# Designing a minibinder against an Actinomycetes restriction endonuclease

The target is a restriction endonuclease from Actinomycetes.

Target sequence: MSREDFVREVEAAIGELKASYRGNASESDLYEATLFVLCVDAAKRAGGRVLLTHDGRNAIQQLSFRRSPGNLWLGEFTYALVNFPSTSKQLEVHLGAYVASGSSKVAHECDVAILDHEEAERSRQGQVHPRARGLIAVIEAKLYATSPSLGVGRGFLGLAQELGPKRCSLVFPSGGSDNILALIAKRDSQAYDRLLPGRDSIGTMREHLVKAISNWKHVR

Starting binder: DDDLFKLRLYILAQIYIQFILDKKSTKKKLYKMLNDVIKNGFDKESVGKFLKTMYNESPSKQQKKLVKILIFFAAIFSGNDEAIDKFFESL

Predicted structure:
């Protein structure tokens, strides 16, 4: 089997998946998991040392991830704590977190969020949602069998306005909504179609995340 | 990058066990086997046994495809495409 044939098989398998907001939509959870891994990879490439943890101190053997967004101060859910020895800064990668807008104070569901550790600690200690000012990056994932509608792009721009456009990326495994890509390219946010392992967009997005993390870790 | 492969496999395998598989006895078996993989330092034999069991214990054709996709995701970020091809040929 050639590498190109295997990539097509992977795309066909993902194309058979149906995006769903039902709590047991297992295929969307796997796609979001690959995005979580991409964020952890980017943090590692930016010079981070990774600890998979519930409590910020101890490594865990059995990971436990949220299926739906939750409160950072509740439950024993796994996140990646990433330490940057060169700057003494830390960040956290979360699967399924709420983040509060600085302007509206509305808490928004984030599929994958990269947070400044001090903001995440403030959230846990104060039992409040982390604020958008502590976001390094947010990935909104849409698993569709076909190209997403333009309305998906408009909804994403609303989210991006609330959380900080430069921090937000819209991603999906399907190809070909040039209109969504064009809509988002005229703003500060990012969009990636055909975001699948083995595609050029993976490398492009990883480099964007590495740059965002590197910029954040060198501030102060 | 061998350390990145281990980290990705560790994360993705556990998400698969938690979210895709339903049977408690299968989950318990796979978590125990994953602990053995960790203890053995991700040697080829322990990893191979774990992945083969995860594939065989996935009850549907769709879930078996997801196992192949998971292995591909873990391996592609290591940059070792030959190892990916050889592993899938062995299934």
């Amino acid at each position: 089997m050639s590498r190109e044939d295997f990539v097509r098989e992977v795309e066909a398998a993902i194309g058979e998946l149906k995006a769903s907001y039902r709590g047991n939509a297992s295929e969307s959870d796997l796609y979001e998991a690959t995005l979580f891994v991409l964020c952890v990879d980017a943090a590692k490439r930016a010079g981070g040392r990774v600890l998979l943890t519930h409590d910020g101190r101890n490594a865990i053997q059995q990971l436990s991830f949220r299926r739906s967004p939750g409160n950072l101060w509740l439950g024993e859910f796994t996140y990646a704590l990433v330490n940057f020895p060169s700057t003494s800064k830390q960040l956290e990668v979360h699967l399924g977190a709420y983040v509060a807008s600085g302007s509206s104070k509305v808490a928004h569901e984030c599929d994958v969020a990269i947070l400044d550790h001090e903001e995440a600690e403030r959230s846990r200690q104060g039992q409040v949602h982390p604020r958008a000012r502590g976001l390094i990056a947010v990935i909104e994932a849409k698993l569709y069998a076909t190209s997403p509608s333009l309305g998906v792009g408009r909804g994403f721009l609303g989210l991006a306005q609330e959380l900080g456009p430069k921090r937000c990326s819209l991603v999906f495994p399907s190809g070909g909504s040039d209109n969504i890509l064009a809509l988002i390219a005229k703003r500060d946010s990012q969009a990636y179609d055909r975001l699948l392992p083995g595609r050029d967009s993976i490398g492009t997005m990883r480099e964007h995340l590495v740059k965002a993390i590197s910029n954040w870790k060198h501030v102060r | 990058d061998d350390d990145l492969f281990k980290l990705r496999l560790y994360i993705l395998a556990q998400i698969y066990i938690q979210f895709i598989l339903d049977k408690k006895s299968t989950k318990k078996k796979l978590y125990k086997m994953l602990n053995d993989v960790i203890k053995n330092g991700f040697d080829k034999e322990s990893v191979g046994k774990f992945l083969k069991t995860m594939y065989n214990e996935s009850p549907s054709k769709q879930q078996k495809k997801l196992v192949k996709i998971l292995i591909f995701f873990a391996a592609i970020f290591s940059g070792n495409d030959e190892a990916i091809d050889k592993f899938f040929e062995s299934l």

All structures and effects described here are computed, not measured: each complex is predicted and then assessed at its interface.

1. Q: What does p.Phe72Asp do, given that binder Phe72 rests against target Phe6, Val7 and Pro197? A: The predicted effect is negative, so the starting design remains the template, the best design so far. The mutant has no reliable placement on the target. A short, charged side chain is probably a poor substitute for a ring covering this nonpolar patch.

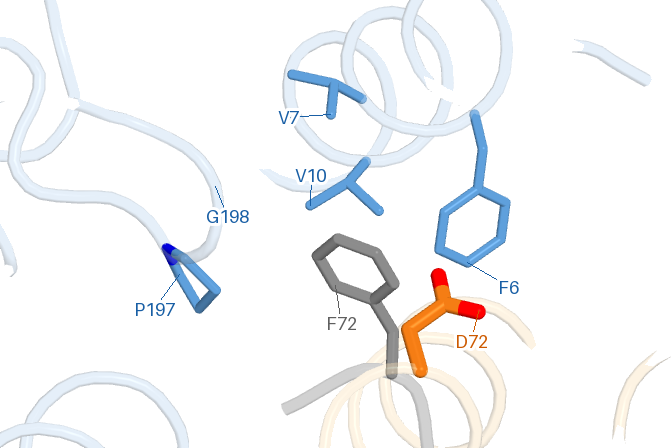
p.Phe72Asp overlaid on the template's pose, with the old side chain gray, the new one orange, and target Phe6, Val7, Val10 and Pro197 blue. These views use one predicted model apiece and draw its polar contacts as dashes; the description keeps to bonds found in a majority of the models.

2. Q: Binder Ile76 only grazes target Arg3, Pro197 and Gly198. How does p.Ile76Leu fare? A: It is expected to enhance affinity and becomes the template. Leu76 settles against target Pro197, perhaps because branching farther from the backbone fits better here. Elsewhere, binder Asp1 gains a salt bridge to target Arg45, while binder Arg8 comes near the like-charged target Arg206.

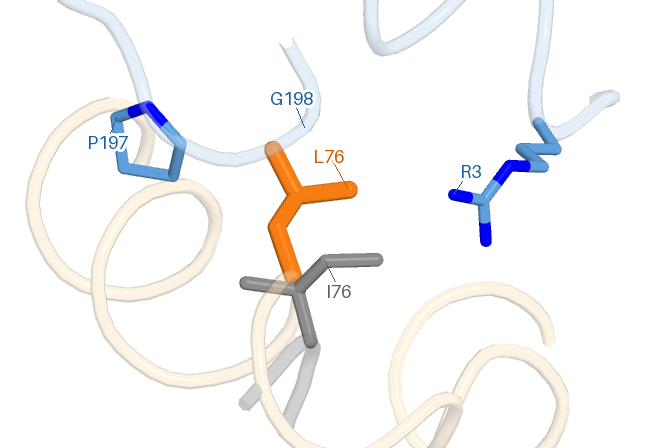
p.Ile76Leu beside target Arg3, Pro197 and Gly198.

3. Q: What follows from p.Phe88Tyr, at a ring touching target Met1 and Phe6? A: The modelled interaction gets weaker, and the template stays. Tyr88 touches only Phe6, and the binder's first helix loses contacts with target Val40, Asp41 and Arg45. The cost may lie in those distant shifts more than in the hydroxyl itself.

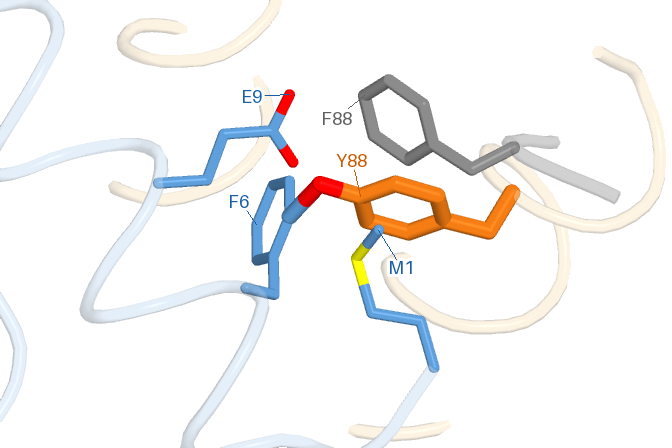
p.Phe88Tyr with target Met1, Phe6 and Glu9.

4. Q: Binder Asp3 has no stable partner, Ile11 nestles among target Phe36, Val37, Leu52 and Phe65, binder Ile69 brushes target Val10, Ala13 and Glu27, and binder Leu76 meets target Pro197. What about p.Asp3Thr + p.Ile11Gln + p.Ile69Ala + p.Leu76Ser? A: This mutant is far inferior by the score and is dropped. No dependable complex emerges. Losing three hydrophobic side chains is a plausible cause, but no single replacement can be blamed.

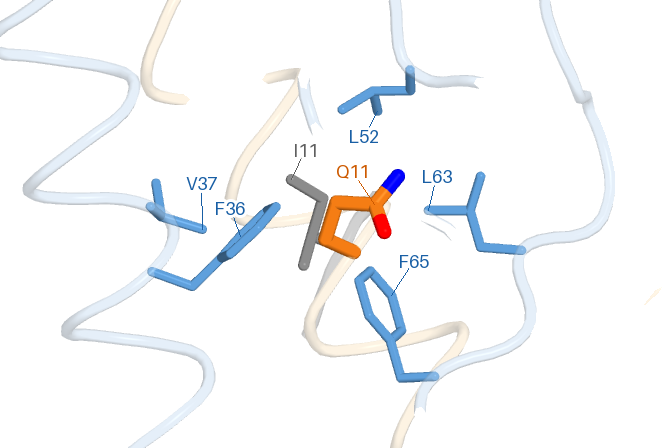
p.Ile11Gln overlaid on the template's pose, among target Phe36, Val37, Leu52, Leu63 and Phe65.

5. Q: How does p.Ile11Val + p.Lys23Asp do, changing that same nestled isoleucine and a loop lysine without a lasting target contact? A: The pair is expected to reduce affinity and is not kept. Val11 trades target Leu52 for Leu63, Asp23 finds no partner, and the salt bridge to target Arg45 disappears. Valine may fill the hydrophobic site less well, although the charge reversal could also matter.

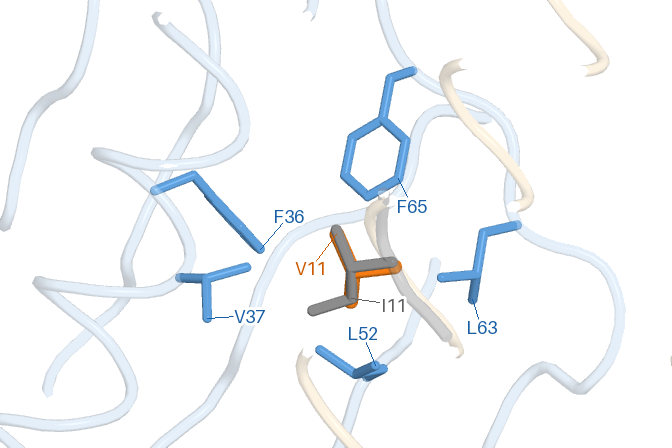
p.Ile11Val among target Phe36, Val37, Leu52, Leu63 and Phe65.

6. Q: With binder Ile69 skimming target Val10, Ala13 and Glu27, and binder Leu76 on target Pro197, what does p.Ile69Val + p.Leu76Ile bring? A: The predicted effect is negative, leaving the template unchanged. Val69 sits against target Val10, but Ile76 hardly reaches Pro197. That agrees with the earlier preference for leucine at 76, though the valine's share is unknown.

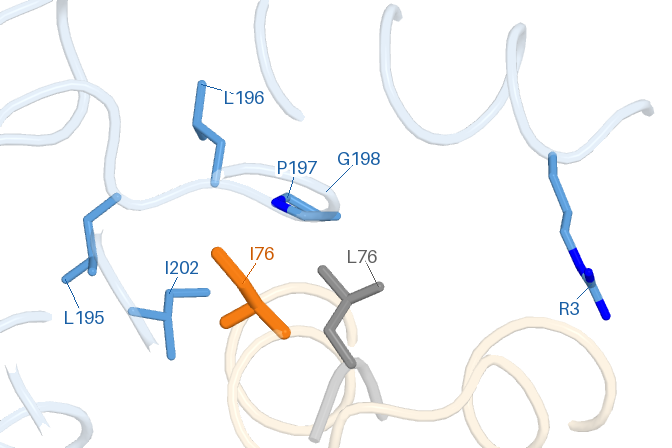
p.Leu76Ile near target Arg3, Leu196, Pro197 and Ile202.

7. Q: Binder Tyr16 makes no consistent target contact. What happens when p.Tyr16Phe removes its hydroxyl? A: The mutant is inferior by the score, so tyrosine stays. Phe16 lightly touches target Leu30, the binder's fourth helix gains some packing, and the salt bridge to target Arg45 is lost. These mixed changes offer no clear explanation.

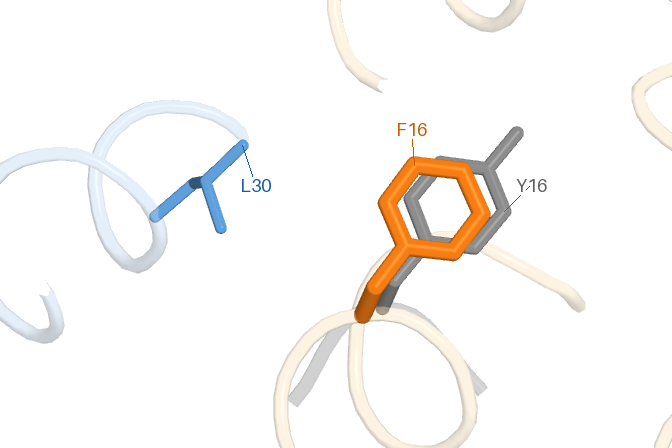
p.Tyr16Phe next to target Leu30.

8. Q: What is the effect of p.Asp3Glu, which lengthens an acidic side chain that has no regular partner on the target? A: The modelled interaction gets much weaker, and the template is retained. The binder can no longer be placed with confidence. The contacts do not explain so large a response.

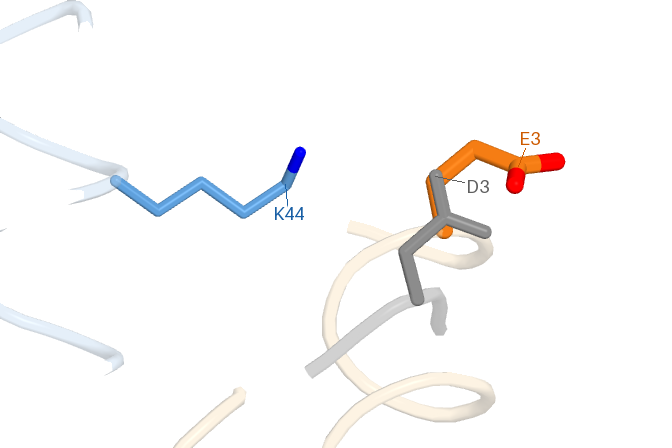
p.Asp3Glu with target Lys44.

9. Q: In the template, binder Phe72 covers target Phe6, Val7, Val10 and Pro197. How does p.Phe72Gln compare? A: It is expected to reduce affinity greatly and is discarded. As with aspartate, the binding arrangement is uncertain. Glutamine is neutral, so the shared problem is probably the loss of a large nonpolar surface rather than charge alone.

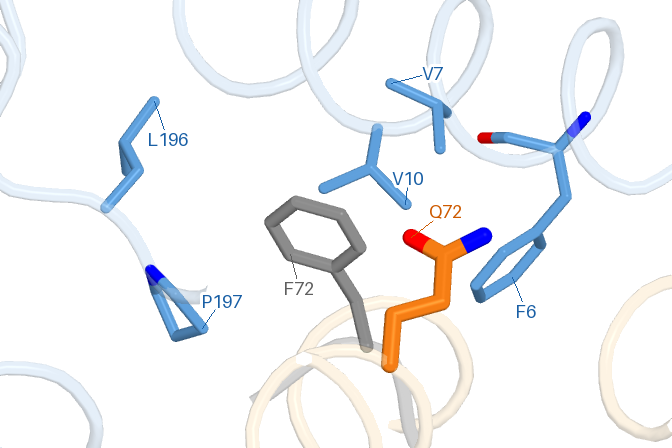
p.Phe72Gln overlaid on the template's pose, by target Phe6, Val7, Val10 and Pro197.

10. Q: Binder Tyr10 lies on target Leu52 and Leu63 and hydrogen-bonds to the backbone of target Gln61, while binder Gln62 hydrogen-bonds to target Glu27. Binder Phe72 covers the patch just described, and its neighbour Phe73 touches target Leu30, Tyr31, Thr34 and Pro197. What comes of p.Tyr10His + p.Gln62Glu + p.Phe72Gln + p.Phe73Leu? A: The predicted effect is strongly negative, and the template stands. The model yields no trustworthy complex. Since p.Phe72Gln does similar damage alone, this says little about the other replacements.

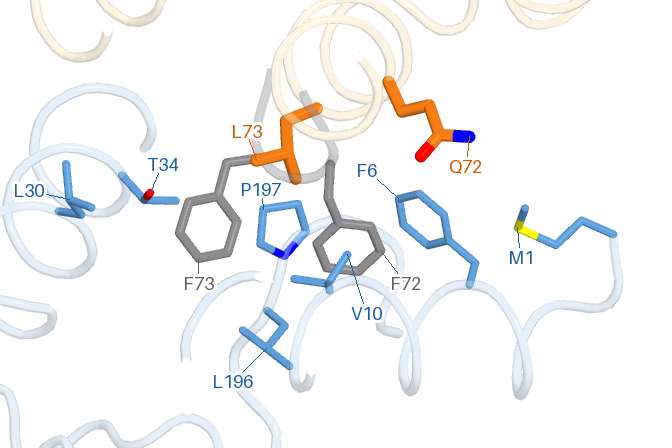
p.Phe72Gln + p.Phe73Leu with target Phe6, Val10, Leu30, Thr34 and Pro197.

11. Q: Binder Arg8 leans on target Val37 and forms a salt bridge with target Asp41, near target Arg206; binder Phe88 touches target Met1 and Phe6. What does p.Arg8Thr + p.Phe88Tyr do? A: The modelled interaction gets much stronger, and this becomes the template. Thr8 only brushes Val37, and Tyr88 keeps Phe6. Binder Phe73, Leu76 and Phe77 gain packing against target Val10, Arg3 and Val37, respectively. Because p.Phe88Tyr alone is unfavorable on the same template, the gain points to p.Arg8Thr. Relieving charge repulsion or crowding may outweigh the lost salt bridge.

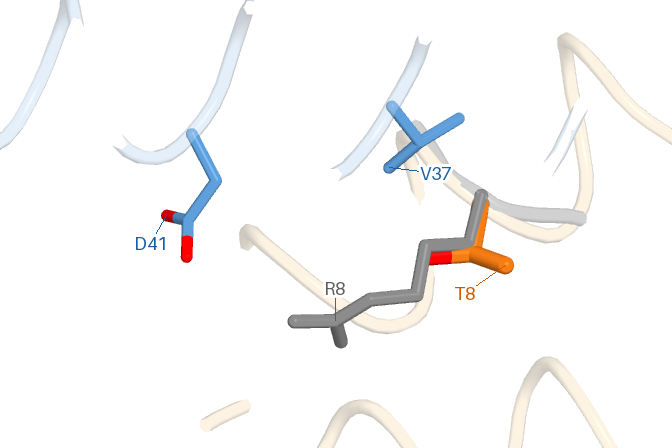
p.Arg8Thr facing target Val37 and Asp41.

12. Q: Binder Leu4 contacts target Asp41, and binder Leu12 contacts target Leu30 and Ala33. Where does p.Leu4Gly + p.Leu12Lys lead? A: The mutant is far inferior by the score and is set aside. Its position on the target is unresolved. Glycine could loosen the helix, and lysine would bring charge to a nonpolar surface; either or both may be responsible.

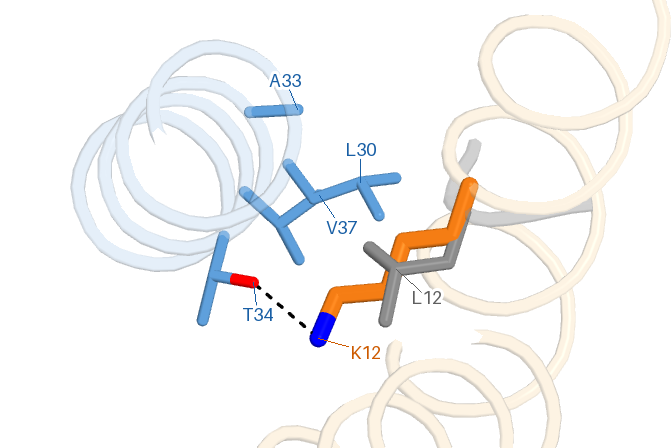
p.Leu12Lys near target Leu30, Ala33, Thr34 and Val37.

13. Q: Binder Gln14 touches target Leu63 and hydrogen-bonds to its backbone, binder Phe73 now meets target Val10, Leu30, Leu196 and Pro197, and binder Asp85 and Ser90 lack persistent target contacts. What about p.Gln14Asn + p.Phe73Leu + p.Asp85Glu + p.Ser90Lys? A: The predicted effect is positive, and all four replacements enter the template. Asn14 preserves both interactions with Leu63, Leu73 retains only Pro197, and Glu85 and Lys90 remain unpartnered. The contacts do not account for the gain, and no replacement can be credited individually.

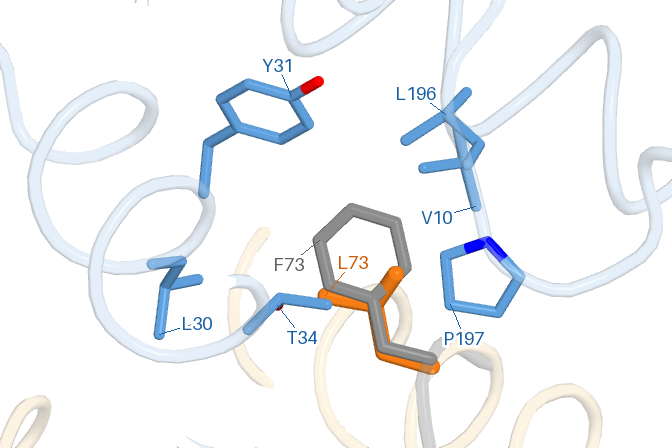
p.Phe73Leu among target Val10, Leu30, Leu196 and Pro197.

14. Q: Binder Ile69 now rests on target Ala13. How does p.Ile69Leu fare? A: The predicted effect is about neutral, so isoleucine stays. Leu69 contacts target Val10 and Leu30 instead, apparently exchanging one hydrophobic fit for a comparable one.

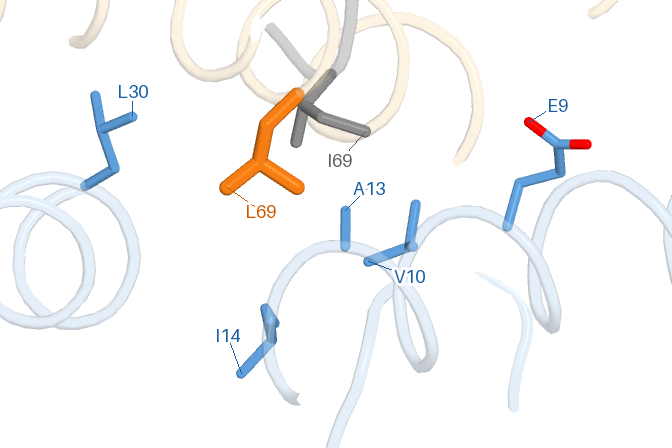
p.Ile69Leu beside target Val10, Ala13 and Leu30.

15. Q: What does p.Asp3Glu do in the current template, where binder Asp3 just reaches target Lys44? A: The modelled interaction is essentially unchanged, and the template is kept. Glu3 holds no stable contact, while binder Gln62 gains one with target Leu17. The contrast with mutant 8 suggests that this replacement's effect depends on the surrounding sequence.

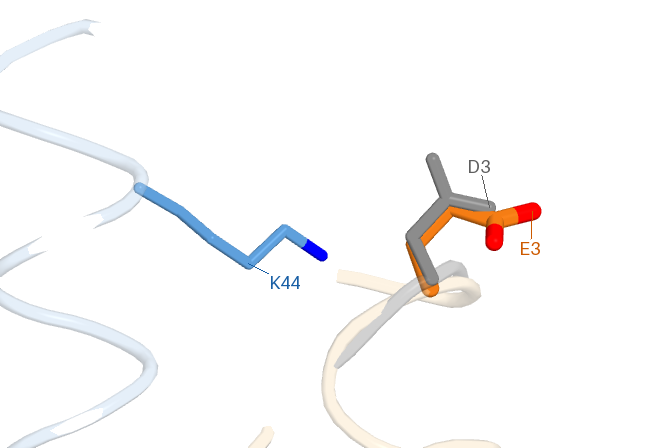
p.Asp3Glu alongside target Lys44.

The best design overall is mutant 13, which is far superior to the start by the score and has a confidently predicted interface. It carries p.Arg8Thr + p.Gln14Asn + p.Phe73Leu + p.Ile76Leu + p.Asp85Glu + p.Phe88Tyr + p.Ser90Lys.

Final binder: DDDLFKLTLYILANIYIQFILDKKSTKKKLYKMLNDVIKNGFDKESVGKFLKTMYNESPSKQQKKLVKILIFLAALFSGNDEAIEKFYEKL

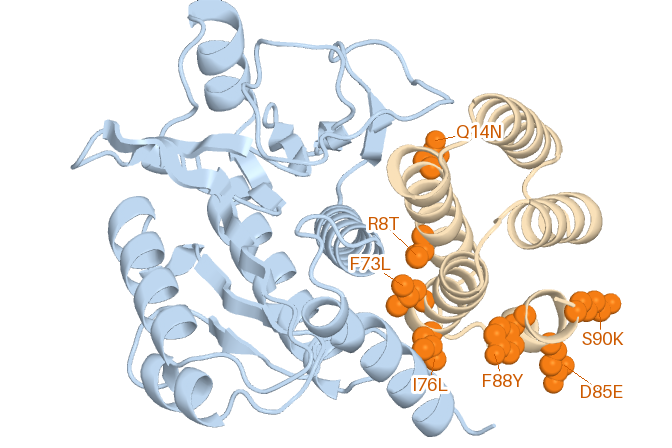
The final complex, with the target pale blue, the binder pale orange, and side chains that differ from the start as orange spheres.

For this target, the predictions favor two largely hydrophobic helical faces. On the binder's first helix, they favor Ile11 against target Phe36, Val37, Leu52 and Phe65, and binder Leu12 against target Leu30 and Ala33, although both positions change only alongside others. Binder Tyr10, Asn14 and Gln18 add hydrogen bonds to the backbone of the target loop from Ile60 to Phe65. At binder position 8, small, neutral threonine is preferred to arginine.

On the fourth helix, the predictions favor aromatic Phe72 over target Phe6 and Val10, and leucine rather than isoleucine at binder position 76, against target Pro197. Binder Phe77 extends this nonpolar face, position 69 accepts isoleucine or leucine, and position 73 tolerates leucine. At the edges, binder Lys65 and Asp81 form salt bridges with target Glu16 and Arg3. The clearest thing to avoid is a polar side chain at binder position 72. With less certainty, the predictions also disfavor smaller or polar residues at 11 and 76, glycine at 4, and lysine at 12.